The target was an N-acetyltransferase from Cellulomonas rhizosphaerae: MRSVLDACNESDRDESGLREMSTRFAVQDDGRPVALAGYEVWNDEVAHLGVLVVPDARGRGLALTAARTAMDHAPGLVPQWRASVENPVSAAVADRLGFVRAGGQIAIEVSRSRPARA

The starting binder was a nanobody, numbered sequentially along its chain: QVQLVESGGGVVQTGDSLMLSCTVSGHTVSELSMGWFRQTPRKQREFVAAILPRTKISIYGNSVKGRFTVSRDNAKNMVYLRMNSLKPEDTAVYFCAVFVRRYDLSVNPERYTYWGQGTQVTVSS

Folding the sequences together gives this model.
Amino acid sequence: MRSVLDACNESDRDESGLREMSTRFAVQDDGRPVALAGYEVWNDEVAHLGVLVVPDARGRGLALTAARTAMDHAPGLVPQWRASVENPVSAAVADRLGFVRAGGQIAIEVSRSRPARA
Amino acid sequence: QVQLVESGGGVVQTGDSLMLSCTVSGHTVSELSMGWFRQTPRKQREFVAAILPRTKISIYGNSVKGRFTVSRDNAKNMVYLRMNSLKPEDTAVYFCAVFVRRYDLSVNPERYTYWGQGTQVTVSS
Repeated sequence: MRSVLDACNESDRDESGLREMSTRFAVQDDGRPVALAGYEVWNDEVAHLGVLVVPDARGRGLALTAARTAMDHAPGLVPQWRASVENPVSAAVADRLGFVRAGGQIAIEVSRSRPARA
Repeated sequence: QVQLVESGGGVVQTGDSLMLSCTVSGHTVSELSMGWFRQTPRKQREFVAAILPRTKISIYGNSVKGRFTVSRDNAKNMVYLRMNSLKPEDTAVYFCAVFVRRYDLSVNPERYTYWGQGTQVTVSS
């Protein structure tokens, strides 16, 4: 039986951060793995959350179920959700969970060659 | 009033399988959020697994995922925990419990109202 991580593409796995998380909860539907959620503790203060749902189980509220389970495990920590601006579904899940937007970040690739000037 | 009785514990070897049962009286098991927890003498109760009412949706802690399976038998009004590939770290008293609020779930043992008496599982190395 495929794990949730194996059933999702690499972009989804990387964005979730779940591979590196020590605290994780697996969701099954009739024995089939369908979702994974977890958190990593940052600075003893923040529970940085990750959630994945296998593609053919999306749209059923399983992300909410999984995320609430992980958040309930960390009641003394501030939950943090990060969503790519290119992933509005992830942002919508965070909204349903009661997260508010607190900031943003930009990742910049640094090239070894200098750009040409006009 | 809900009453829960666990059974099926025992002494087994590393790598063995075991199935625990939770007999439920005073309520229909298909309508309950049911959780399994375990406890060692010096530690707090640890979440193991839970099953949501009216569904076959189940949730597992990381230490047992892929090895343990929770299920429900509506006809017998029972909940089961099948434990495969047992390790010495799985040695504990195992409890079944009911979550206070219908259609919700918690991994926090303080949220559960009704608990069984527990059944001992001992895994020898």

All structures and binding effects described here were computed, not measured.

## Round 1: positions 52 and 57

The binder received p.Leu52Val + p.Ile57Val in CDR2. Leu52 had grazed target Thr65, while Ile57 had packed against target Asp29 and Leu62. Set against the starting baseline, the variant's predicted binding was inferior. Val57 kept both partners, but Val52 made no steady contact, and binder Val107 stopped packing on target Asp72. The shorter side chains may have filled the interface less well.

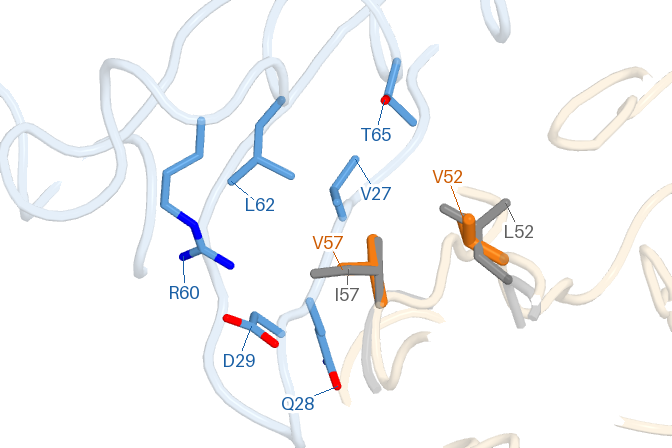
Changes p.Leu52Val + p.Ile57Val near target Asp29, Leu62 and Thr65, with old side chains gray, new ones orange and target residues blue. Throughout, dashed lines are the polar contacts of just the one model drawn; the text follows the consensus of the predictions, so the two can differ.

## Round 2: positions 58, 105 and 106

Next came p.Ser58Asn + p.Leu105Asn + p.Ser106Pro. Binder Ser58 had shared a backbone hydrogen bond with target Gln28; in CDR3, Leu105 had brushed target Thr69 and Ser106 had hydrogen-bonded to target Asp72. Swapping these in left a much weaker predicted binder, with no reliable placement on the target. Both loops were altered, so the cause was unclear.

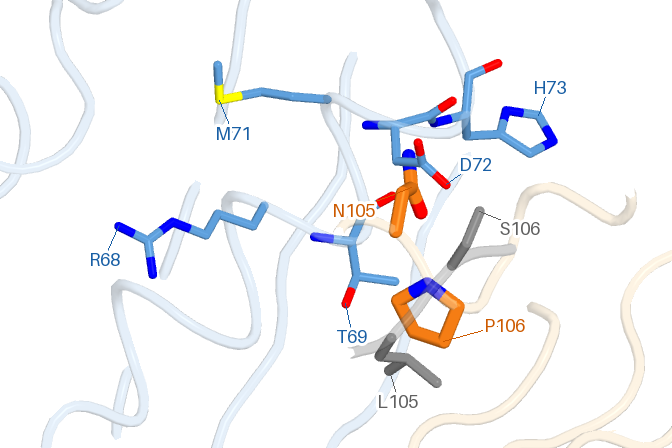
Changes p.Leu105Asn + p.Ser106Pro, overlaid on the baseline pose near target Thr69 and Asp72.

## Round 3: positions 56 and 58

In p.Lys56Ser + p.Ser58Asn, the binder's Gln28-facing serine was replaced along with Lys56, which had met target Asp30 through packing, a backbone hydrogen bond and a salt bridge. Afterwards the binder was predicted to hold on far more loosely than the baseline. No dependable pose emerged. Serine cannot form that salt bridge, although Asn58, shared with round 2, was also suspect.

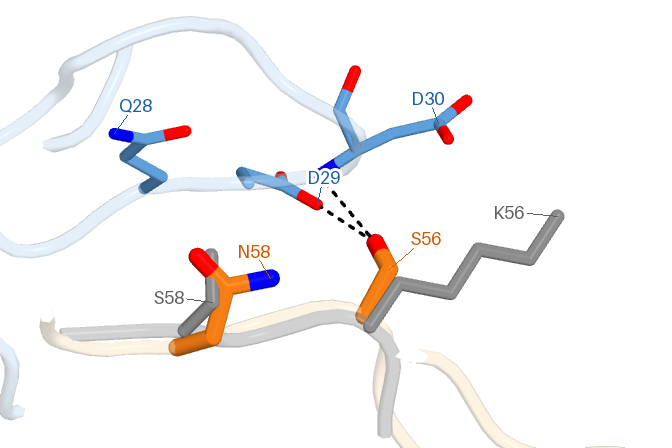
Changes p.Lys56Ser + p.Ser58Asn beside target Gln28, Asp29 and Asp30.

## Round 4: positions 57 and 59

The pair p.Ile57Asp + p.Ile59Tyr replaced the binder isoleucines lying against target Asp29 and Leu62, and Val27 and Thr69, respectively. The binder ended up with far worse predicted binding and an unresolved pose. Aspartate may have been repelled by target Asp29, and tyrosine may have been too bulky between the target's strand and helix.

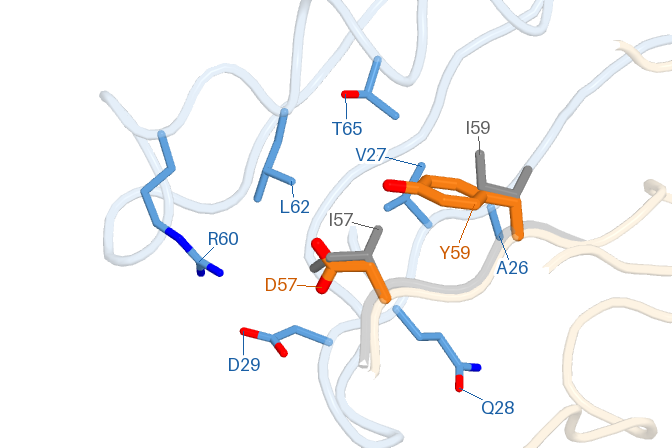
Changes p.Ile57Asp + p.Ile59Tyr, overlaid on the baseline pose near target Val27, Asp29 and Leu62.

## Round 5: positions 57 and 58

With p.Ile57Pro + p.Ser58Gly, the binder changed where it had packed on target Asp29 and Leu62 and paired backbones with Gln28. Carrying these, it was expected to attach much less firmly. Its position became uncertain. Proline lacks a backbone NH and glycine is very flexible, so either could have disrupted strand pairing.

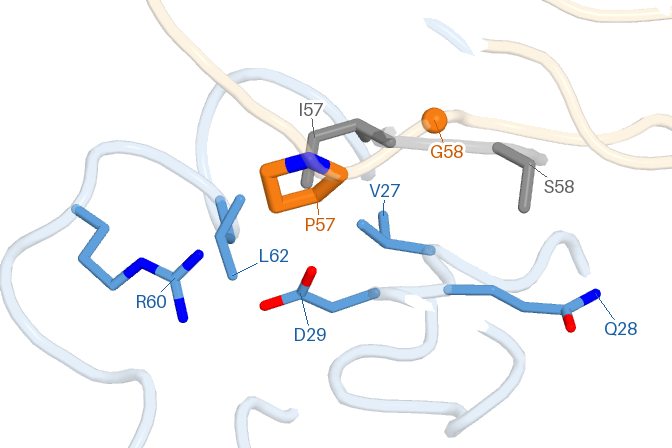
Changes p.Ile57Pro + p.Ser58Gly near target Gln28, Asp29 and Leu62.

## Round 6: positions 58 and 59

The changes p.Ser58Ala + p.Ile59Leu again involved the binder residues meeting target Gln28, Val27 and Thr69. Predicted affinity sank below the baseline. Ala58 kept the backbone bond, while Leu59 kept target Thr69 but traded Val27 for Phe25 and Ala26. Framework Asn62 lost its backbone bond and packing with target Arg24, suggesting that the paired strands had shifted.

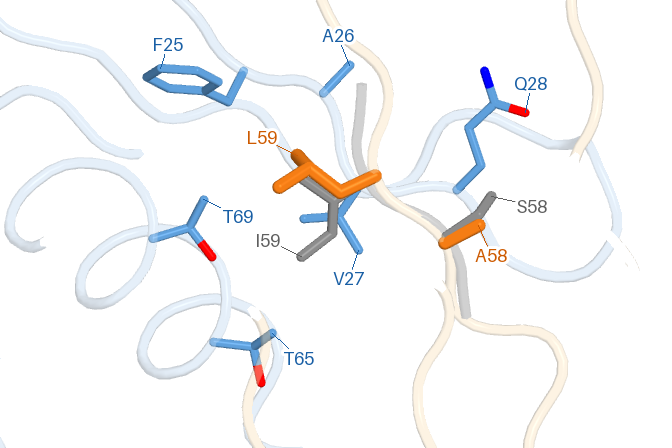
Changes p.Ser58Ala + p.Ile59Leu near target Phe25, Ala26, Gln28 and Thr69.

## Round 7: positions 58 and 105

The binder took p.Ser58Thr + p.Leu105Ile, at the backbone bond to target Gln28 and the light touch on target Thr69. Compared with the baseline, its computed binding was superior, and it became the new baseline. Both contacts persisted, while binder Ile59 stopped packing on target Thr69, so contacts did not explain the gain. Threonine's β-branched side chain favors strands and may have steadied the pairing, though Ile105 could equally have contributed.

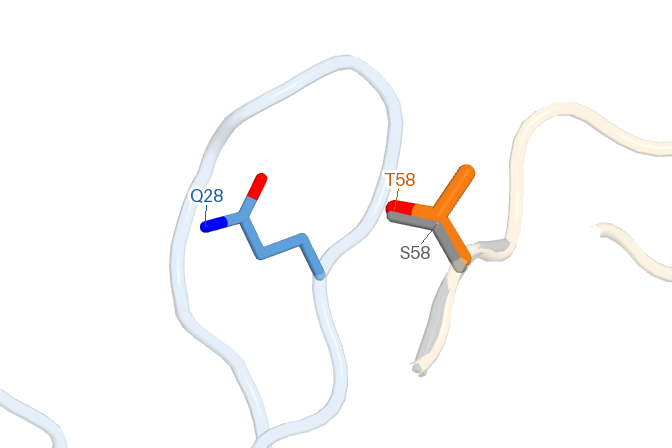
Change p.Ser58Thr beside target Gln28.

## Round 8: positions 104 and 107

CDR3 received p.Asp104Leu + p.Val107Ile. Asp104 had skimmed target Arg68; Val107 had packed on target Phe25, Asp72 and His73, with a backbone hydrogen bond to Asp72. The swap gave a far weaker predicted binder that could not be placed reliably. Isoleucine may have crowded valine's site, or removing the acid near target Arg68 may have mattered.

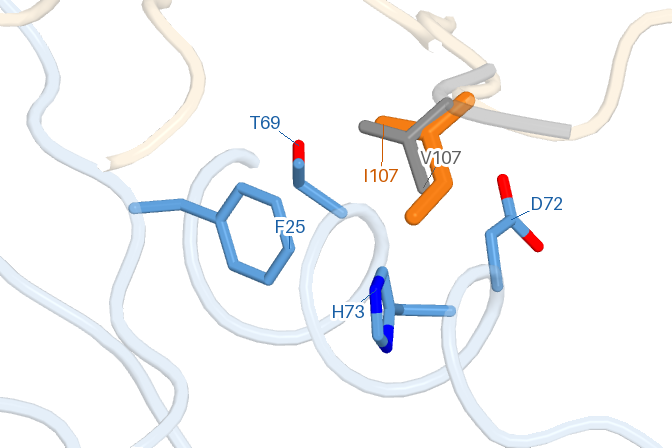
Change p.Val107Ile among target Phe25, Thr69, Asp72 and His73.

## Round 9: positions 52, 104 and 107

The set p.Leu52Arg + p.Asp104Leu + p.Val107Ile repeated those changes and also replaced the binder leucine grazing target Thr65. The modelled hold was looser than the baseline's. Arg52 hydrogen-bonded to target Thr65, perhaps explaining the milder drop than in round 8, and Leu104 still skimmed target Arg68. Ile107 added packing on target Thr69 but lost the backbone bond to Asp72, as did binder Asn108. Framework Tyr60 also lost its backbone bond to target Ala26. Extra packing apparently did not repay those losses.

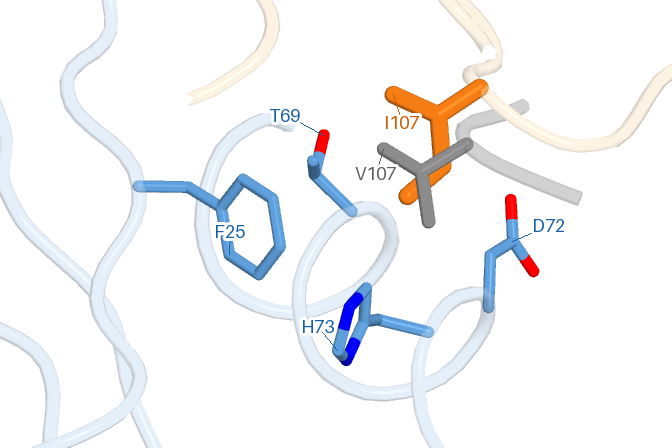
Change p.Val107Ile with target Phe25, Thr69, Asp72 and His73.

## Round 10: positions 52 and 57

In p.Leu52Tyr + p.Ile57Val, the outgoing binder residues had brushed target Thr65 and packed on target Asp29, respectively. Predicted binding ended up far worse. Tyr52 packed on Thr65, but Val57 only grazed the target's strand and Leu62. The larger ring may have eased CDR2 away from a surface that valine was too short to reach.

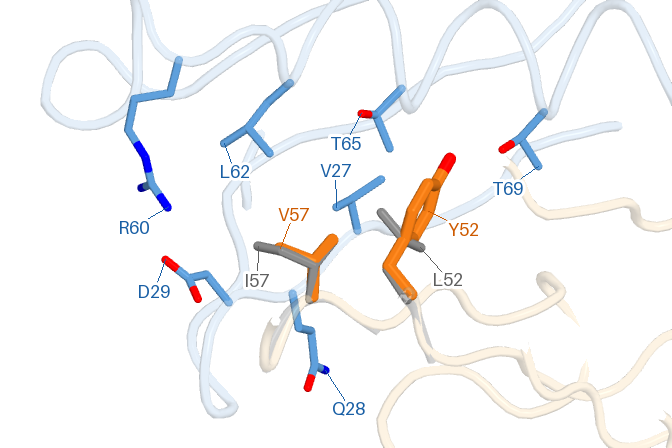
Changes p.Leu52Tyr + p.Ile57Val near target Asp29, Leu62 and Thr65.

## Round 11: positions 103 and 108

CDR3 next took p.Tyr103Asp + p.Asn108Thr. Tyr103 had lacked steady target contact, and Asn108 had hydrogen-bonded through its backbone to target Asp72. Carrying both, the binder was predicted to attach more firmly and became the baseline. Asp103 stayed clear of the target, while Thr108 kept the backbone bond and added hydrogen bonding to Asp72's backbone and side chain. Its hydroxyl was a plausible contributor, though neither change was tried alone.

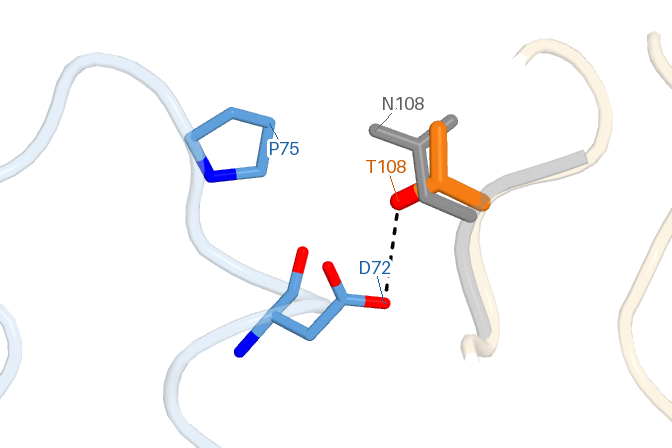
Change p.Asn108Thr near target Asp72 and Pro75.

## Round 12: positions 57 and 108

The changes p.Ile57Glu + p.Thr108Phe replaced the binder's packing partner for target Asp29 and the threonine bonded to target Asp72. Computed affinity fell far below the baseline, and no convincing pose remained. Glutamate probably faced repulsion from Asp29, while phenylalanine offered bulk but no hydroxyl for Asp72.

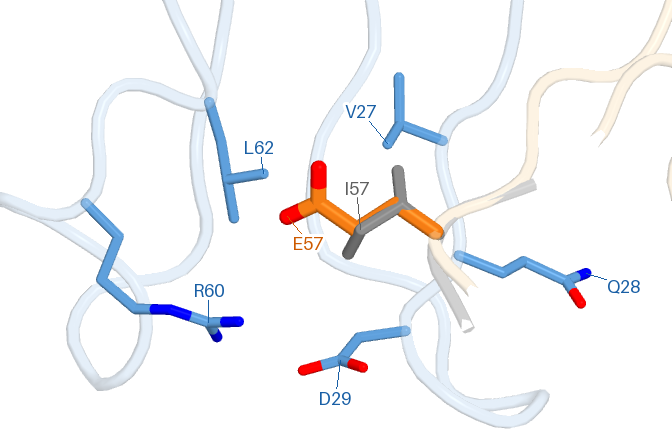
Change p.Ile57Glu, overlaid on the baseline pose near target Asp29 and Leu62.

## Round 13: positions 32, 106 and 111

The binder received p.Leu32Ile + p.Ser106Gly + p.Arg111Lys. Leu32, in CDR1, had made no steady contact; in CDR3, Ser106 had hydrogen-bonded to target Asp72 and Arg111 had salt-bridged to it. Against the baseline, predicted binding was superior, and all three changes were carried forward.

Ile32 remained off the interface. Lys111 kept the salt bridge and also packed on target Asp72, while Gly106 only brushed that residue and Thr108 lost hydrogen bonding to it. Binder Ile105 gained packing on target Thr65, though Ile59 left target Val27. CDR3 may have settled more snugly against the helix, but no single change could be credited.

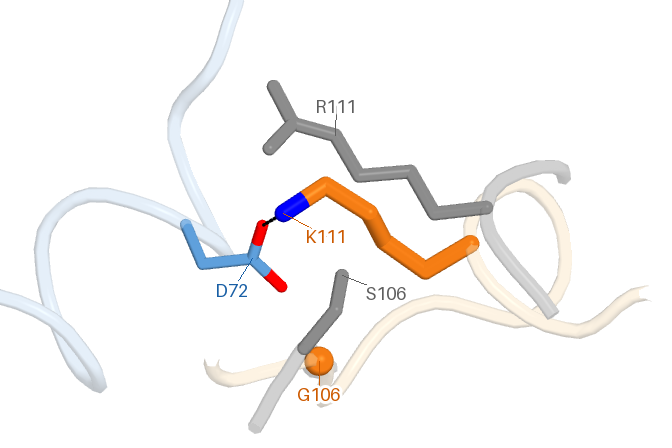
Changes p.Ser106Gly + p.Arg111Lys beside target Asp72.

## Round 14: positions 107 and 108

Next was p.Val107Asn + p.Thr108Asn. Binder Val107 had nestled among target Phe25, Thr69, Asp72 and His73, bonding to Asp72 through its backbone; Thr108 had lightly touched the last two. Swapping in asparagines left a much weaker predicted binder. Neither made steady contact, and binder Lys111 lost its salt bridge and Ile105 its packing on target Thr65. Since earlier baselines had accommodated Asn108, losing the hydrophobic valine was the likelier cause.

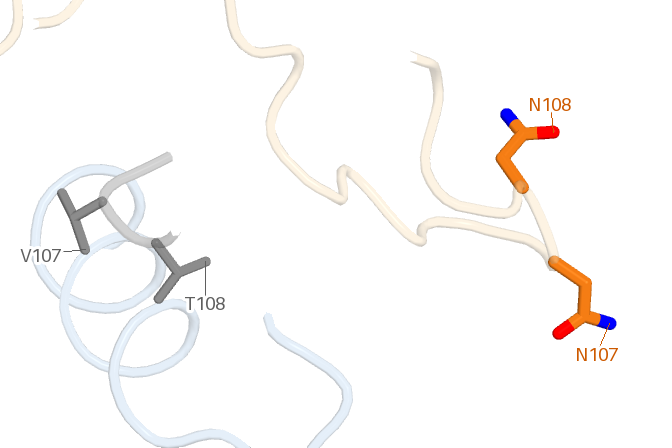
Changes p.Val107Asn + p.Thr108Asn, with the old binder overlaid on the new pose and no target residue close enough to draw.

## Round 15: positions 57, 59 and 108

The set p.Ile57Asn + p.Ile59Tyr + p.Thr108Tyr replaced binder residues that had packed on target Asp29, packed on Thr69, and grazed Asp72 and His73, respectively. The predicted hold became far looser than the baseline's, without a trustworthy pose. Asn57 was uncharged, so repulsion at that position could not explain this drop; lost hydrophobic packing or aromatic crowding might have.

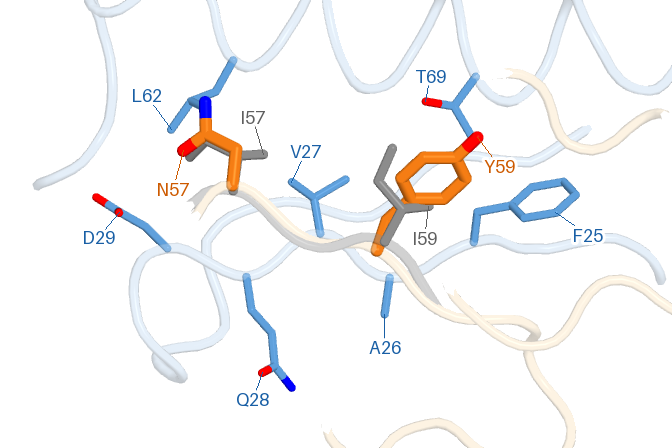
Changes p.Ile57Asn + p.Ile59Tyr, overlaid on the baseline pose near target Val27, Asp29 and Thr69.

## Round 16: positions 52 and 58

With p.Leu52Arg + p.Thr58Ser, the binder changed at its light contact with target Thr65 and its backbone bond to target Gln28. It ended up binding worse in the prediction. Ser58 kept that bond and Arg52 hydrogen-bonded to Thr65, but binder Ile105 lost its packing there, while Ile59 regained target Val27. Arginine may have displaced Ile105, or serine may have supported the strand less well.

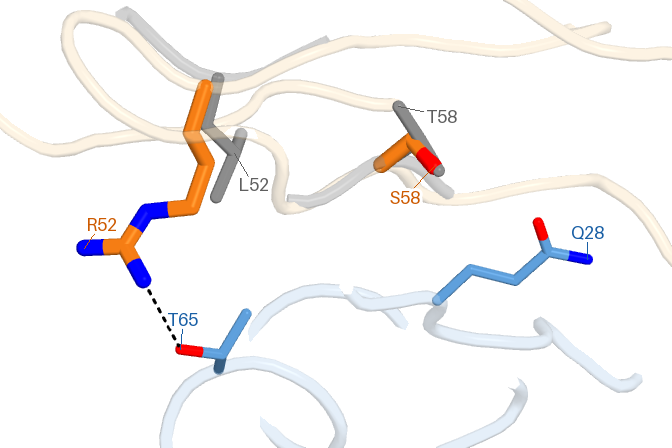
Changes p.Leu52Arg + p.Thr58Ser beside target Thr65 and Gln28.

## Round 17: positions 59, 107 and 108

The binder took p.Ile59Leu + p.Val107Pro + p.Thr108Val. Ile59 had packed on target Thr69, Val107 had joined target Phe25 to the helix contacts around Asp72, and Thr108 had grazed target Asp72 and His73. Carrying these, it was expected to attach less firmly. Leu59 kept Thr69 and Val108 packed on Asp72, but Pro107 lost Phe25 and, lacking an NH, the backbone bond. Binder Ile105 and Lys111 also lost packing, suggesting a less snug CDR3.

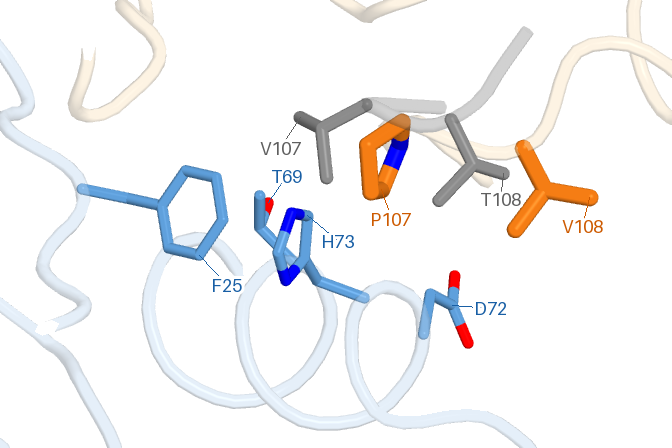
Changes p.Val107Pro + p.Thr108Val near target Phe25, Thr69, Asp72 and His73.

## What the target wanted

The best design came from round 13, with a confidently modelled interface and far better predicted binding than the start. It carried p.Leu32Ile + p.Ser58Thr + p.Tyr103Asp + p.Leu105Ile + p.Ser106Gly + p.Asn108Thr + p.Arg111Lys.

Its sequence was: QVQLVESGGGVVQTGDSLMLSCTVSGHTVSEISMGWFRQTPRKQREFVAAILPRTKITIYGNSVKGRFTVSRDNAKNMVYLRMNSLKPEDTAVYFCAVFVRRDDIGVTPEKYTYWGQGTQVTVSS

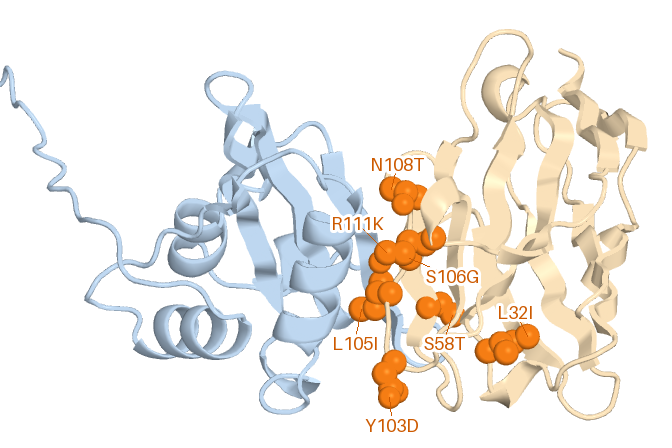
The final complex, with the target pale blue, the binder pale orange and side chains differing from the start as orange spheres.

The predictions favored a binder strand paired along the target's edge, with backbone bonds from Lys56, Thr58, Tyr60 and Asn62 to target Asp30, Gln28, Ala26 and Arg24, respectively. The preferred side chains were a positive charge at 56 for target Asp30, strand-friendly threonine at 58, and hydrophobic isoleucines at 57 and 59 for target Asp29 and Thr69. Framework Phe47 supplied aromatic packing on target Phe25.

Along the target's helix, they favored binder Ile105 against Thr65 and Thr69, a compact valine at 107 with its backbone free to bond to Asp72, and lysine at 111 to meet that acid's charge. Small residues suited binder positions 106 and 108.

They disfavored variants with polar or acidic residues at binder position 57, aromatics at 59 or 108, asparagine, glycine or proline within the paired stretch at 57–58, or replacements for Leu52 or Val107. Because changes always came in groups, these preferences remained inferences. Added contacts at position 52 never improved on the baseline, and the best predicted binders kept both the strand pairing and the grip around target Asp72.